# Side chain by side chain: a minibinder for the TrpR-like protein YerC/YecD

The target is the TrpR-like protein YerC/YecD from Eubacteriales.

Target sequence: MSRIKVKRSEEMDALFQAILTLKDLDECYAFFSDLLTVQEVSAIAQRMQVARLLAEGNTYESIRRQVPVSSSTITRINTELRYGSGGYQMVLERIYPNQTPSQPSE

Starting binder: SMRARYEAYLKFRKRGIKDMTAYLEELKEKAAKSGGEEREKLEKQIRDEEKEFGETLLLLAQALAELVAAVAAEEAAEALAQ

Predicted starting complex, target first:
């Protein structure tokens, strides 16, 4: 079941279309450096890192040793990874195609 | 089936709450054994974690409500098909 919380709007479409024009990492660094603060970019990157570690099957304790996040933050990201829109899963499969999504039967 | 997904979610939620609770208790135990600046730092961390815990409980409740609605919709459709 897909759960997309961001409502469509002309402003959101314009933002996402601008992002879709970015051709490489240099352009991403340039655009996001202008758009966001360093702290904002770092926080977004941290979410991606936690989502990746969860998909790799890491425990919450192991993740906390690698990333400065709380158990509540990890739970929030894991909830979206497993029960959200599928957006994390989609991107992680594209970036790391050899990685099996971490969904243990337990 | 939506019922199976709902049941798996309940186990996931229970484990998540247990993990968050255990982490918060660990911080409180450390703070109780500390003094001075270390204790103040841990007490701030506890307050931050309690806030994050509450926000995460709301997210878990929202996901639960959506799954409950999905189960109800699936079971109604099955009853109609009989």
């Amino acid at each position: 079941m897909s759960r997309i919380k961001v409502k469509r709007s002309e402003e959101m479409d314009a933002l996402f279309q601008a992002i879709l024009t970015l051709k490489d990492l240099d352009e991403c660094y340039a655009f996001f450096s202008d758009l966001l603060t360093v702290q904002e970019v770092s926080a977004i990157a941290q979410r991606m890192q936690v989502a990746r570690l969860l998909a790799e099957g890491n425990t919450y304790e192991s993740i906390r040793r690698q990333v400065p996040v709380s158990s509540s933050t990890i739970t929030r990201i894991n909830t979206e990874l497993r029960y959200g829109s599928g957006g994390y899963q989609m991107v992680l499969e594209r970036i790391y195609p050899n990685q099996t999504p971490s969904q243990p039967s337990e | 089936s939506m019922r199976a997904r709902y049941e798996a979610y309940l186990k996931f939620r229970k484990r998540g709450i247990k993990d968050m609770t255990a982490y918060l208790e660990e911080l409180k135990e450390k703070a109780a054994k500390s003094g001075g600046e270390e204790r103040e730092k841990l007490e701030k961390q506890i307050r931050d974690e309690e806030k994050e815990f509450g926000e995460t409980l709301l997210l878990l409740a929202q996901a639960l409500a959506e799954l409950v609605a999905a189960v109800a919709a699936e079971e109604a459709a099955e009853a109609l098909a009989q």

Every structure and outcome here is a computed prediction, not a measurement.

## Step 1: G16A and F53M

The way I see it, G16A with F53M is a predicted loss for binding. In the starting binder, Gly16 only grazes the target's Thr75, and Phe53 its Ser72. The variant cannot be placed reliably on the target, and such light contacts do little to explain why. The starting design remains the incumbent, the best so far.

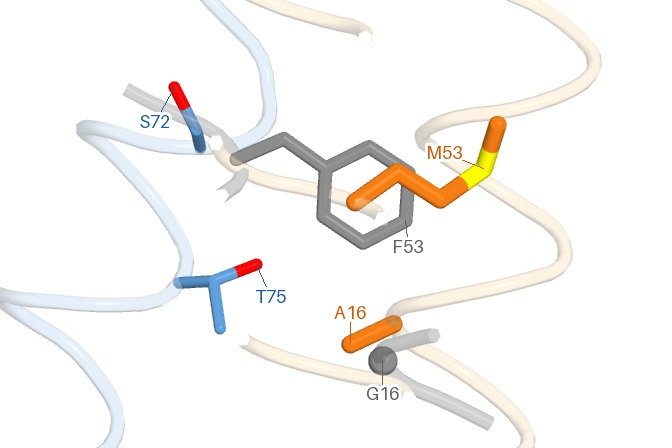
G16A and F53M beside the target's Ser72 and Thr75, with old side chains gray, new ones orange and target residues blue. Dashes in these pictures mark polar contacts in a single prediction; the description keeps to bonds found in a majority of the models.

## Step 2: F12G and M20L

The binder is modified through F12G and M20L, and its predicted affinity falls sharply. Phe12 lies against the target's Asn78, Thr79, Arg82 and Tyr83, while Met20 covers target residues Ser71, Ser72 and Thr75. The variant has no dependable docking position. Losing the large ring is a plausible cause, though the two changes are not separated. Both are dropped.

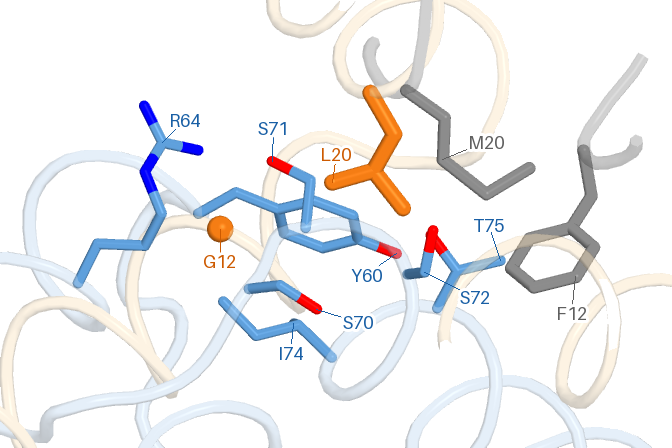
F12G and M20L laid onto the earlier pose, near target residues including Ser71, Ser72 and Thr75.

## Step 3: Y23E

Against the target, the Y23E form is predicted to perform on a par with the incumbent. Tyr23 rests on the target's Arg64, Ser70 and Ser71. Glutamate keeps touching both serines, forms a salt bridge with Arg64 and hydrogen-bonds to Ser71. Nearby hydrogen bonds rearrange, and the binder's Glu52 loses its salt bridge to the target's Arg76, so gains and losses may cancel. Tyr23 stays.

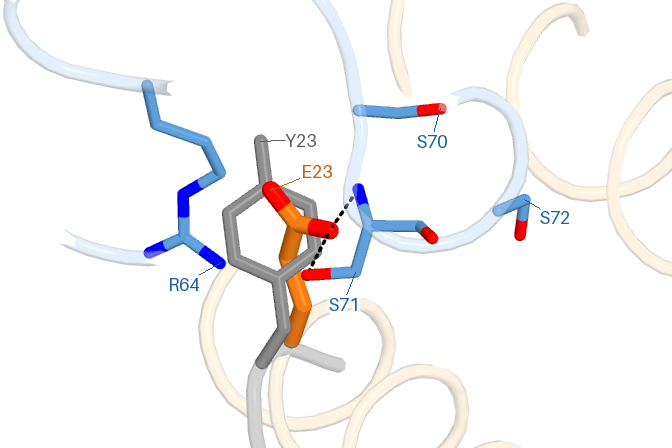
Y23E with the target's Arg64, Ser70, Ser71 and Ser72.

## Step 4: A8H and E66A

Bearing A8H and E66A, the binder is expected to bind much less strongly. Ala8 sits just within reach of the target's Tyr83, and Glu66 forms a salt bridge with the target's Arg3. Histidine adds bulk and alanine removes the charge pairing, so either could be why no convincing complex emerges. Neither is kept.

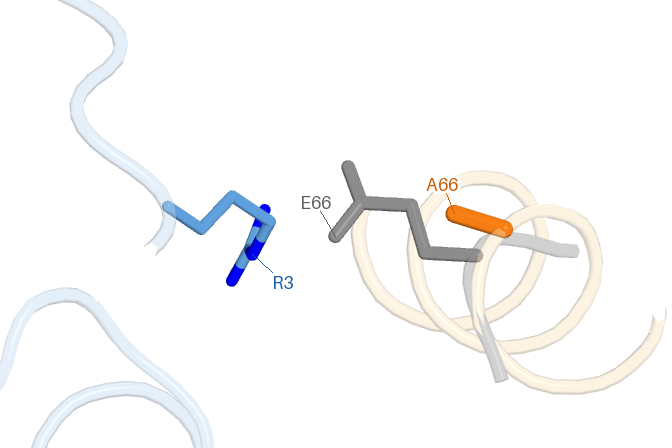
E66A laid onto the earlier pose, beside the target's Arg3.

## Step 5: Y23D

As I read it, Y23D is a large predicted loss. The tyrosine that meets the target's Arg64, Ser70 and Ser71 is gone, and the binder's placement becomes uncertain. Glutamate is tolerated here, so negative charge alone is an unlikely culprit. Aspartate, one carbon shorter, may be unable to reach the same partners. The incumbent stands.

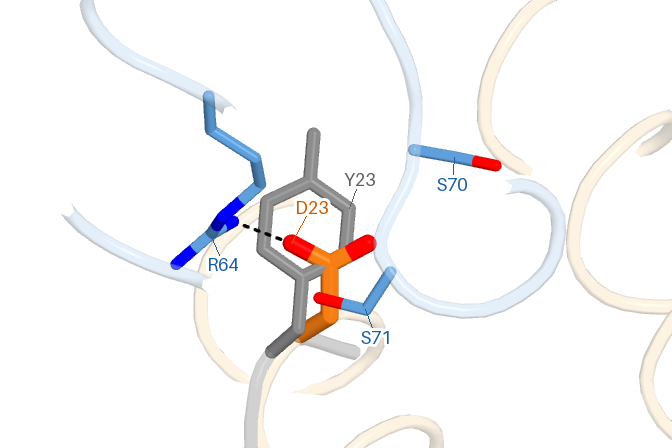
Y23D with the target's Arg64, Ser70 and Ser71.

## Step 6: D19E

The change is D19E, and the binder's predicted affinity rises. Asp19, on the first helix, only brushes the target's Tyr60 and Ser71, whereas Glu19 settles against Tyr60. The charge is the same, which suggests that the extra reach is what helps. This variant becomes the incumbent.

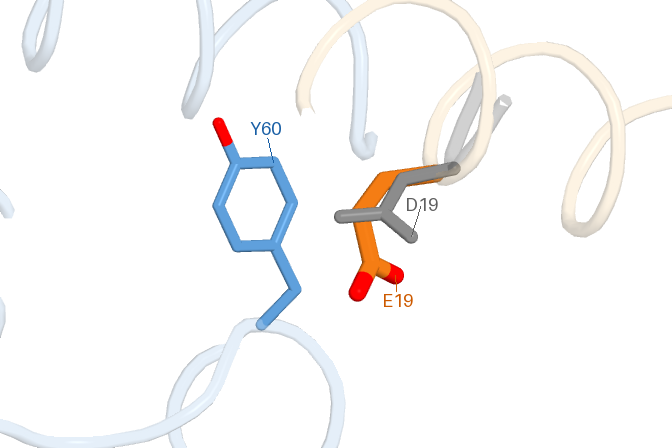
D19E beside the target's Tyr60.

## Step 7: A8D

The A8D form performs worse than the incumbent in the prediction. Like alanine, aspartate hardly meets the target's Tyr83, but the binder shifts. Its Tyr9 loses a backbone hydrogen bond to Tyr83, its Met20 leaves the target's Ser71, and its Thr56 loses a hydrogen bond to the target's Ser72 backbone. The cost seems to be spread across the interface, and Ala8 stays.

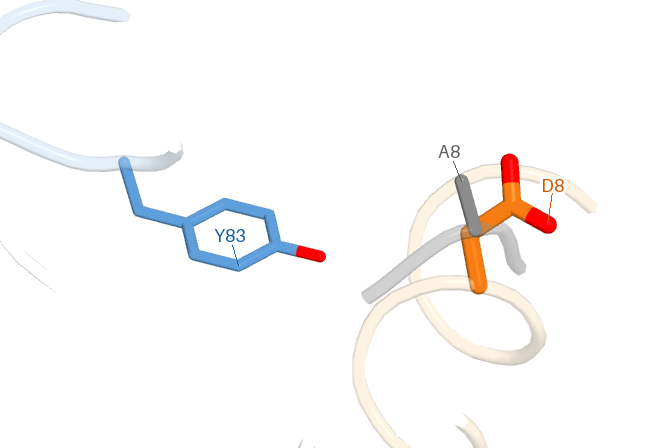
A8D beside the target's Tyr83.

## Step 8: E52K

Carrying E52K, the binder is predicted to bind far more weakly. In the incumbent, Glu52 on the second helix only skims the target's Ser72, Thr73 and Arg76, though it pairs with Arg76 in the starting design. Lysine yields no trustworthy complex, perhaps because its positive charge repels that arginine. The change is discarded.

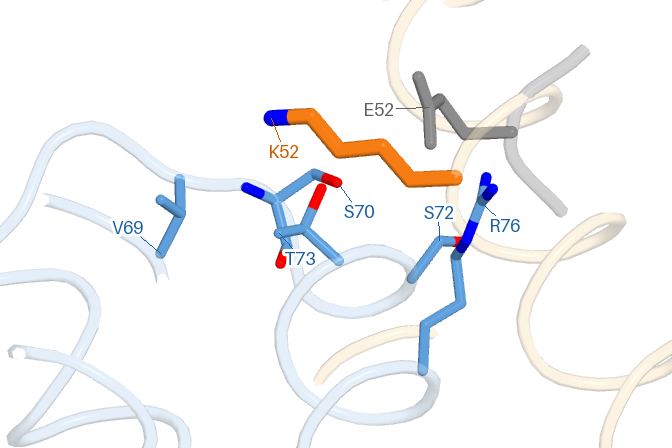
E52K laid onto the earlier pose, near target residues including Ser72, Thr73 and Arg76.

## Step 9: L60F

To my eye, L60F is a heavy loss for modelled binding. Leu60 sits against the target's Thr79, and with phenylalanine the binder finds no clear seat. Both side chains are hydrophobic, so the larger, rigid ring probably fits the space poorly. Leucine is retained.

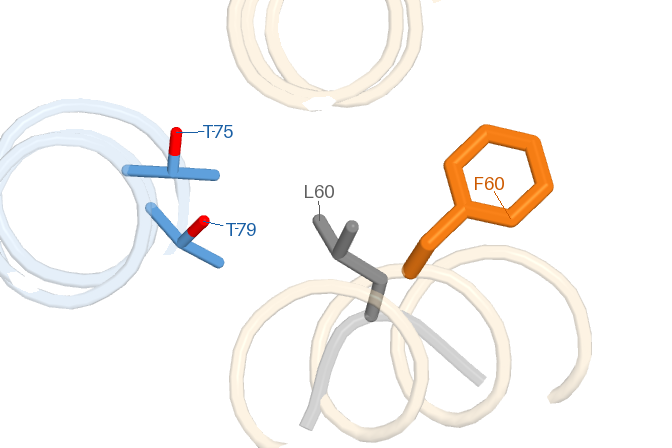
L60F laid onto the earlier pose, with the target's Thr75 and Thr79.

## Step 10: F12L and E66Y

Through F12L and E66Y the binder changes on both helices, and its computed affinity drops steeply. Leucine offers less surface than Phe12 to the target's Asn78, Thr79, Arg82 and Tyr83, and tyrosine cannot reproduce Glu66's salt bridge with the target's Arg3. The variant's position is unresolved, and either change could be responsible. Neither goes forward.

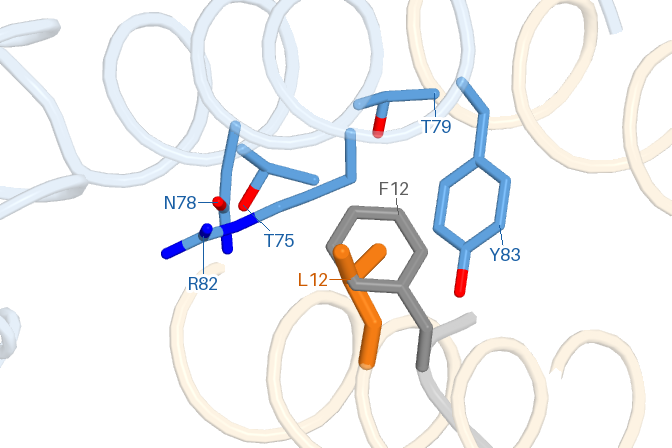
F12L among the target's Thr75, Asn78, Thr79, Arg82 and Tyr83.

## Step 11: R5E and Y9L

Against the target, the form with R5E and Y9L is predicted to roughly match the incumbent. Neither Arg5 nor its replacement holds a steady contact here. Leu9 still leans on the target's Tyr83, though without Tyr9's backbone hydrogen bond. The binder shifts and trades contacts, with its Arg15 replacing Glu19 against the target's Tyr60, which may offset the losses. The incumbent is unchanged.

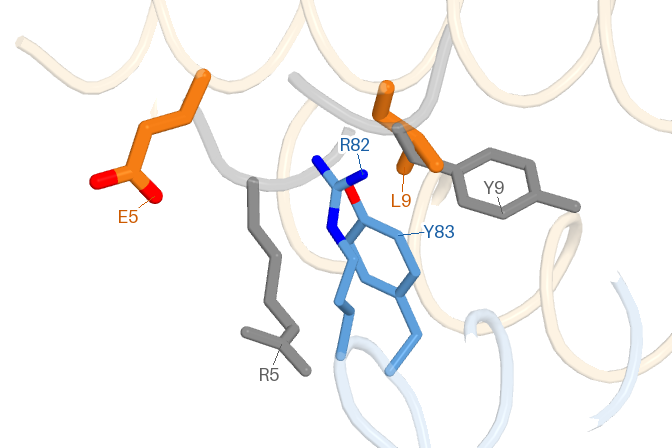
Y9L and R5E with the target's Arg82 and Tyr83.

## Step 12: G16L

With G16L, the binder is expected to hold the target much less tightly. Gly16 lies close to the target's Tyr60 and Thr75 while scarcely touching them, and leucine leaves no credible docked arrangement. The first helix may need the clearance that glycine provides, a reading that also fits step 1, where alanine arrives with another change. Gly16 stays.

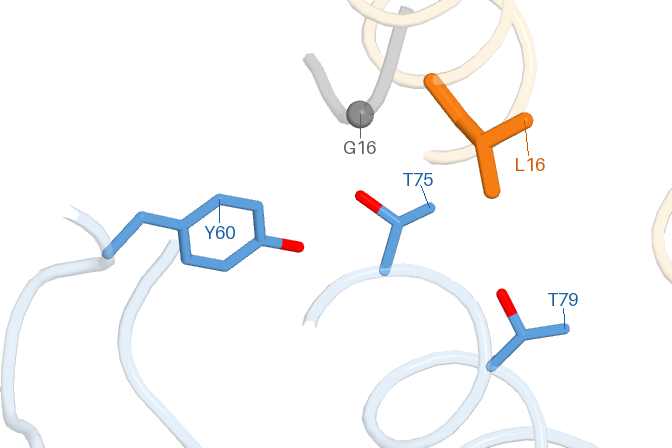
G16L with the target's Tyr60, Thr75 and Thr79.

## Step 13: R5Y

The way I see it, R5Y is a loss for predicted binding. Tyr5 gains packing against the target's Tyr83, where the incumbent's Arg5 has no stable partner. But the binder moves, giving up the same Tyr9, Met20 and Thr56 contacts as in step 7. The contacts it gains apparently fail to repay that cost, and the change is set aside.

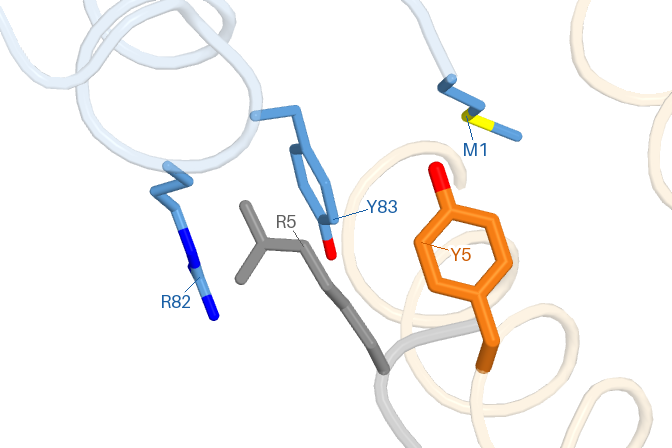
R5Y with the target's Met1, Arg82 and Tyr83.

## Step 14: F12N

The binder is altered through F12N, and its modelled affinity falls. Asn12 touches and hydrogen-bonds to the target's Tyr83, but lacks the ring's contacts with target residues Asn78, Thr79 and Arg82. A small polar group seems a poor substitute for broad packing. Phe12 remains.

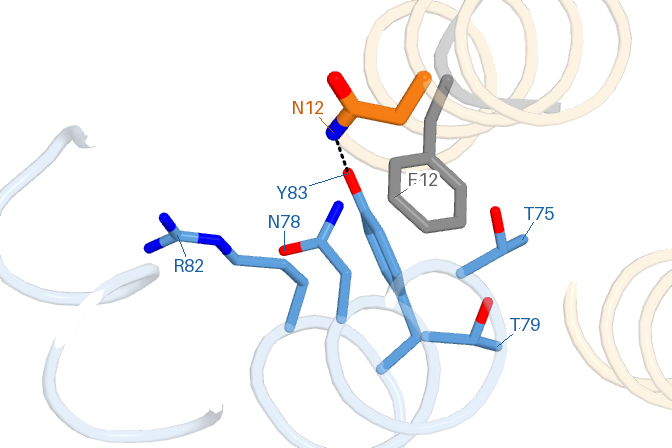
F12N among the target's Thr75, Asn78, Thr79, Arg82 and Tyr83.

## Step 15: L60H and E66R

The form with L60H and E66R is predicted to fare far worse than the incumbent. Histidine puts a polar ring where Leu60 meets the target's Thr79, and arginine puts a like charge where Glu66 pairs with the target's Arg3. Either might account for the lack of a well-defined complex, and both are dropped.

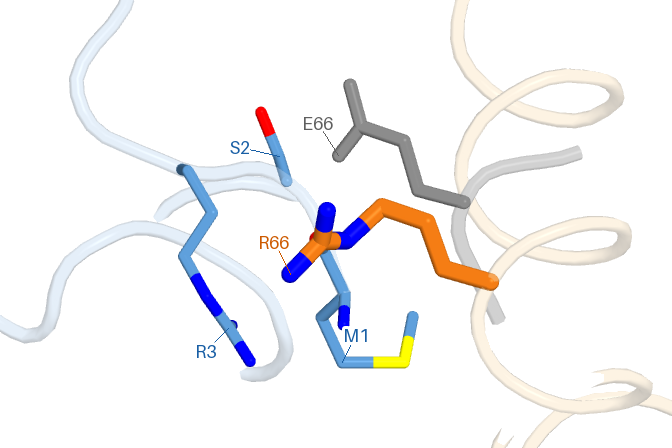
E66R with the target's Met1, Ser2 and Arg3.

## Step 16: T56V

Bearing T56V, the binder is predicted to bind more strongly. Thr56 hydrogen-bonds to the backbone of the target's Ser72 and nestles against its Thr75 and Arg76. Valine has nearly the same shape, with a methyl in place of the hydroxyl. It gives up the hydrogen bond but packs against all of these residues, and the binder's Glu52 also closes onto Ser72. Snug nonpolar packing appears to be worth more here. T56V joins D19E in the incumbent.

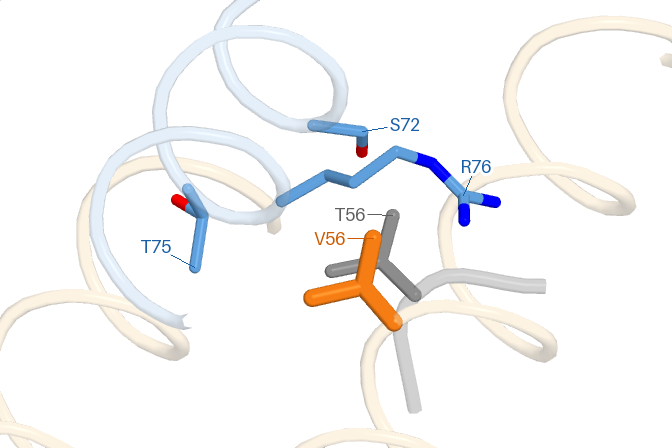
T56V with the target's Ser72, Thr75 and Arg76.

## Step 17: A8D

On this incumbent, I read A8D as a large predicted loss. Position 8 again makes only glancing contact with the target's Tyr83, while the binder's Ala63 loses its packing on that ring. A carboxylate may be unwelcome beside this cluster, but the contacts do not explain the size of the drop. Alanine stays.

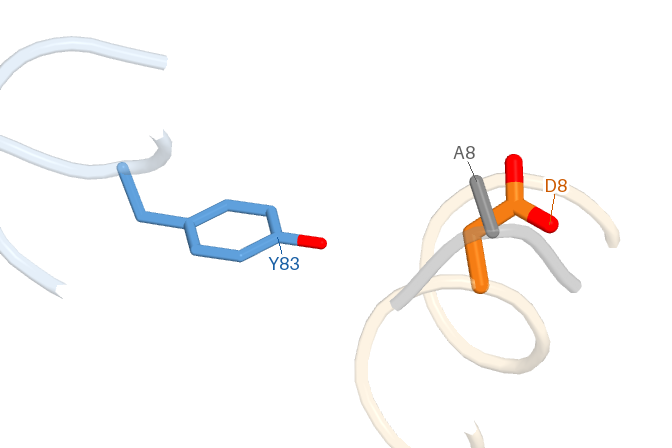
A8D next to the target's Tyr83.

## Step 18: A63V and L64E

The binder takes on A63V and L64E, and its predicted affinity rises. Val63 keeps alanine's contact with the target's Tyr83 and also reaches the target's Arg3, while the binder's Leu67 comes to rest on Tyr83. Position 64 has no lasting target contact before or after. The contacts hint at valine filling spare room, but neither change is tested alone. Both enter the incumbent.

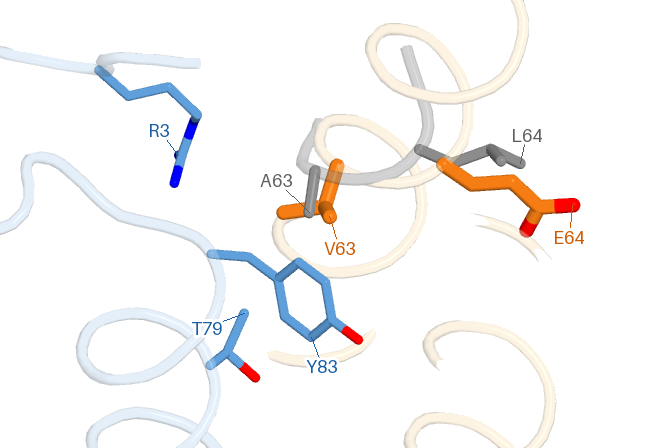
A63V and L64E with the target's Arg3, Thr79 and Tyr83.

## Step 19: V56Q

Against the target, the V56Q form is predicted to perform far worse than the incumbent. Val56 fits against the target's Ser72, Thr75 and Arg76, whereas glutamine merely grazes Thr75. The binder shifts, and its Leu59 and Glu49 lose their respective holds on the target's Arg76 and Ser70. Since polar threonine is tolerated here, glutamine's length and shape probably matter more than its polarity alone. Val56 is kept.

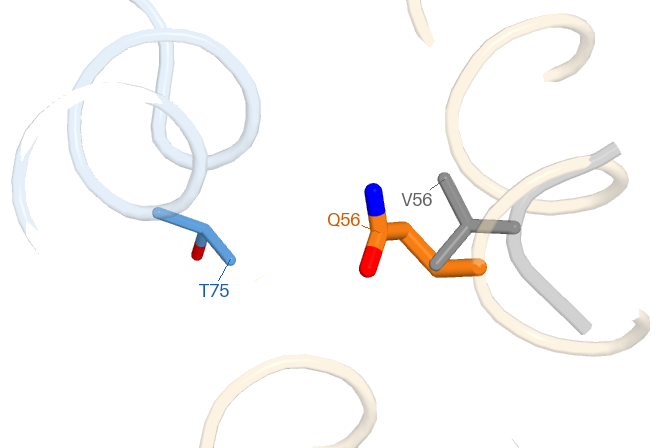
V56Q beside the target's Thr75, with the old binder laid onto the new pose.

## What this target wants from a binder

The best design is the one from step 18. It carries D19E, T56V, A63V and L64E, and is predicted to bind far better than the start, with a confidently modelled interface.

Final binder: SMRARYEAYLKFRKRGIKEMTAYLEELKEKAAKSGGEEREKLEKQIRDEEKEFGEVLLLLAQVEAELVAAVAAEEAAEALAQ

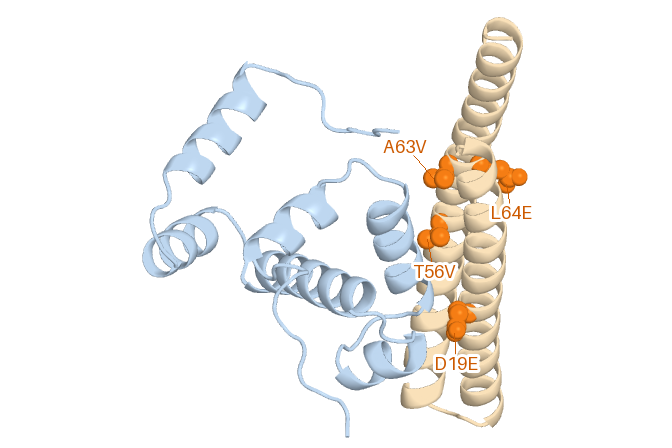
The final complex, with the target pale blue, the binder pale orange and side chains that differ from the start as orange spheres.

On the binder's first helix, the predictions favor a broad aromatic side chain at position 12, spanning the target's Asn78, Thr79, Arg82 and Tyr83. They favor glutamate over aspartate at 19, reaching the target's Tyr60, and either tyrosine or glutamate at 23, beside its Arg64. Met20 covers the target's Ser72 and Thr75, though it is never changed alone. Ala8 and Gly16 do best left as they are, despite making little contact.

On the second helix, they favor compact, nonpolar valine at 56 against the target's Ser72, Thr75 and Arg76, and leucine at 60 against its Thr79. Valine at 63, touching the target's Arg3 and Tyr83, is favored together with glutamate at 64. Acidic binder residues complement the target's arginines: Glu52 and Glu55 pair with Arg76, and Glu66 with Arg3.

The predictions argue against a positive charge at binder position 52, aspartate at 8 or 23, tyrosine at 5, a smaller side chain at 12, and extra bulk at 16, 56 or 60. Every variant lacking Glu66 also fares badly, although each carries a second change.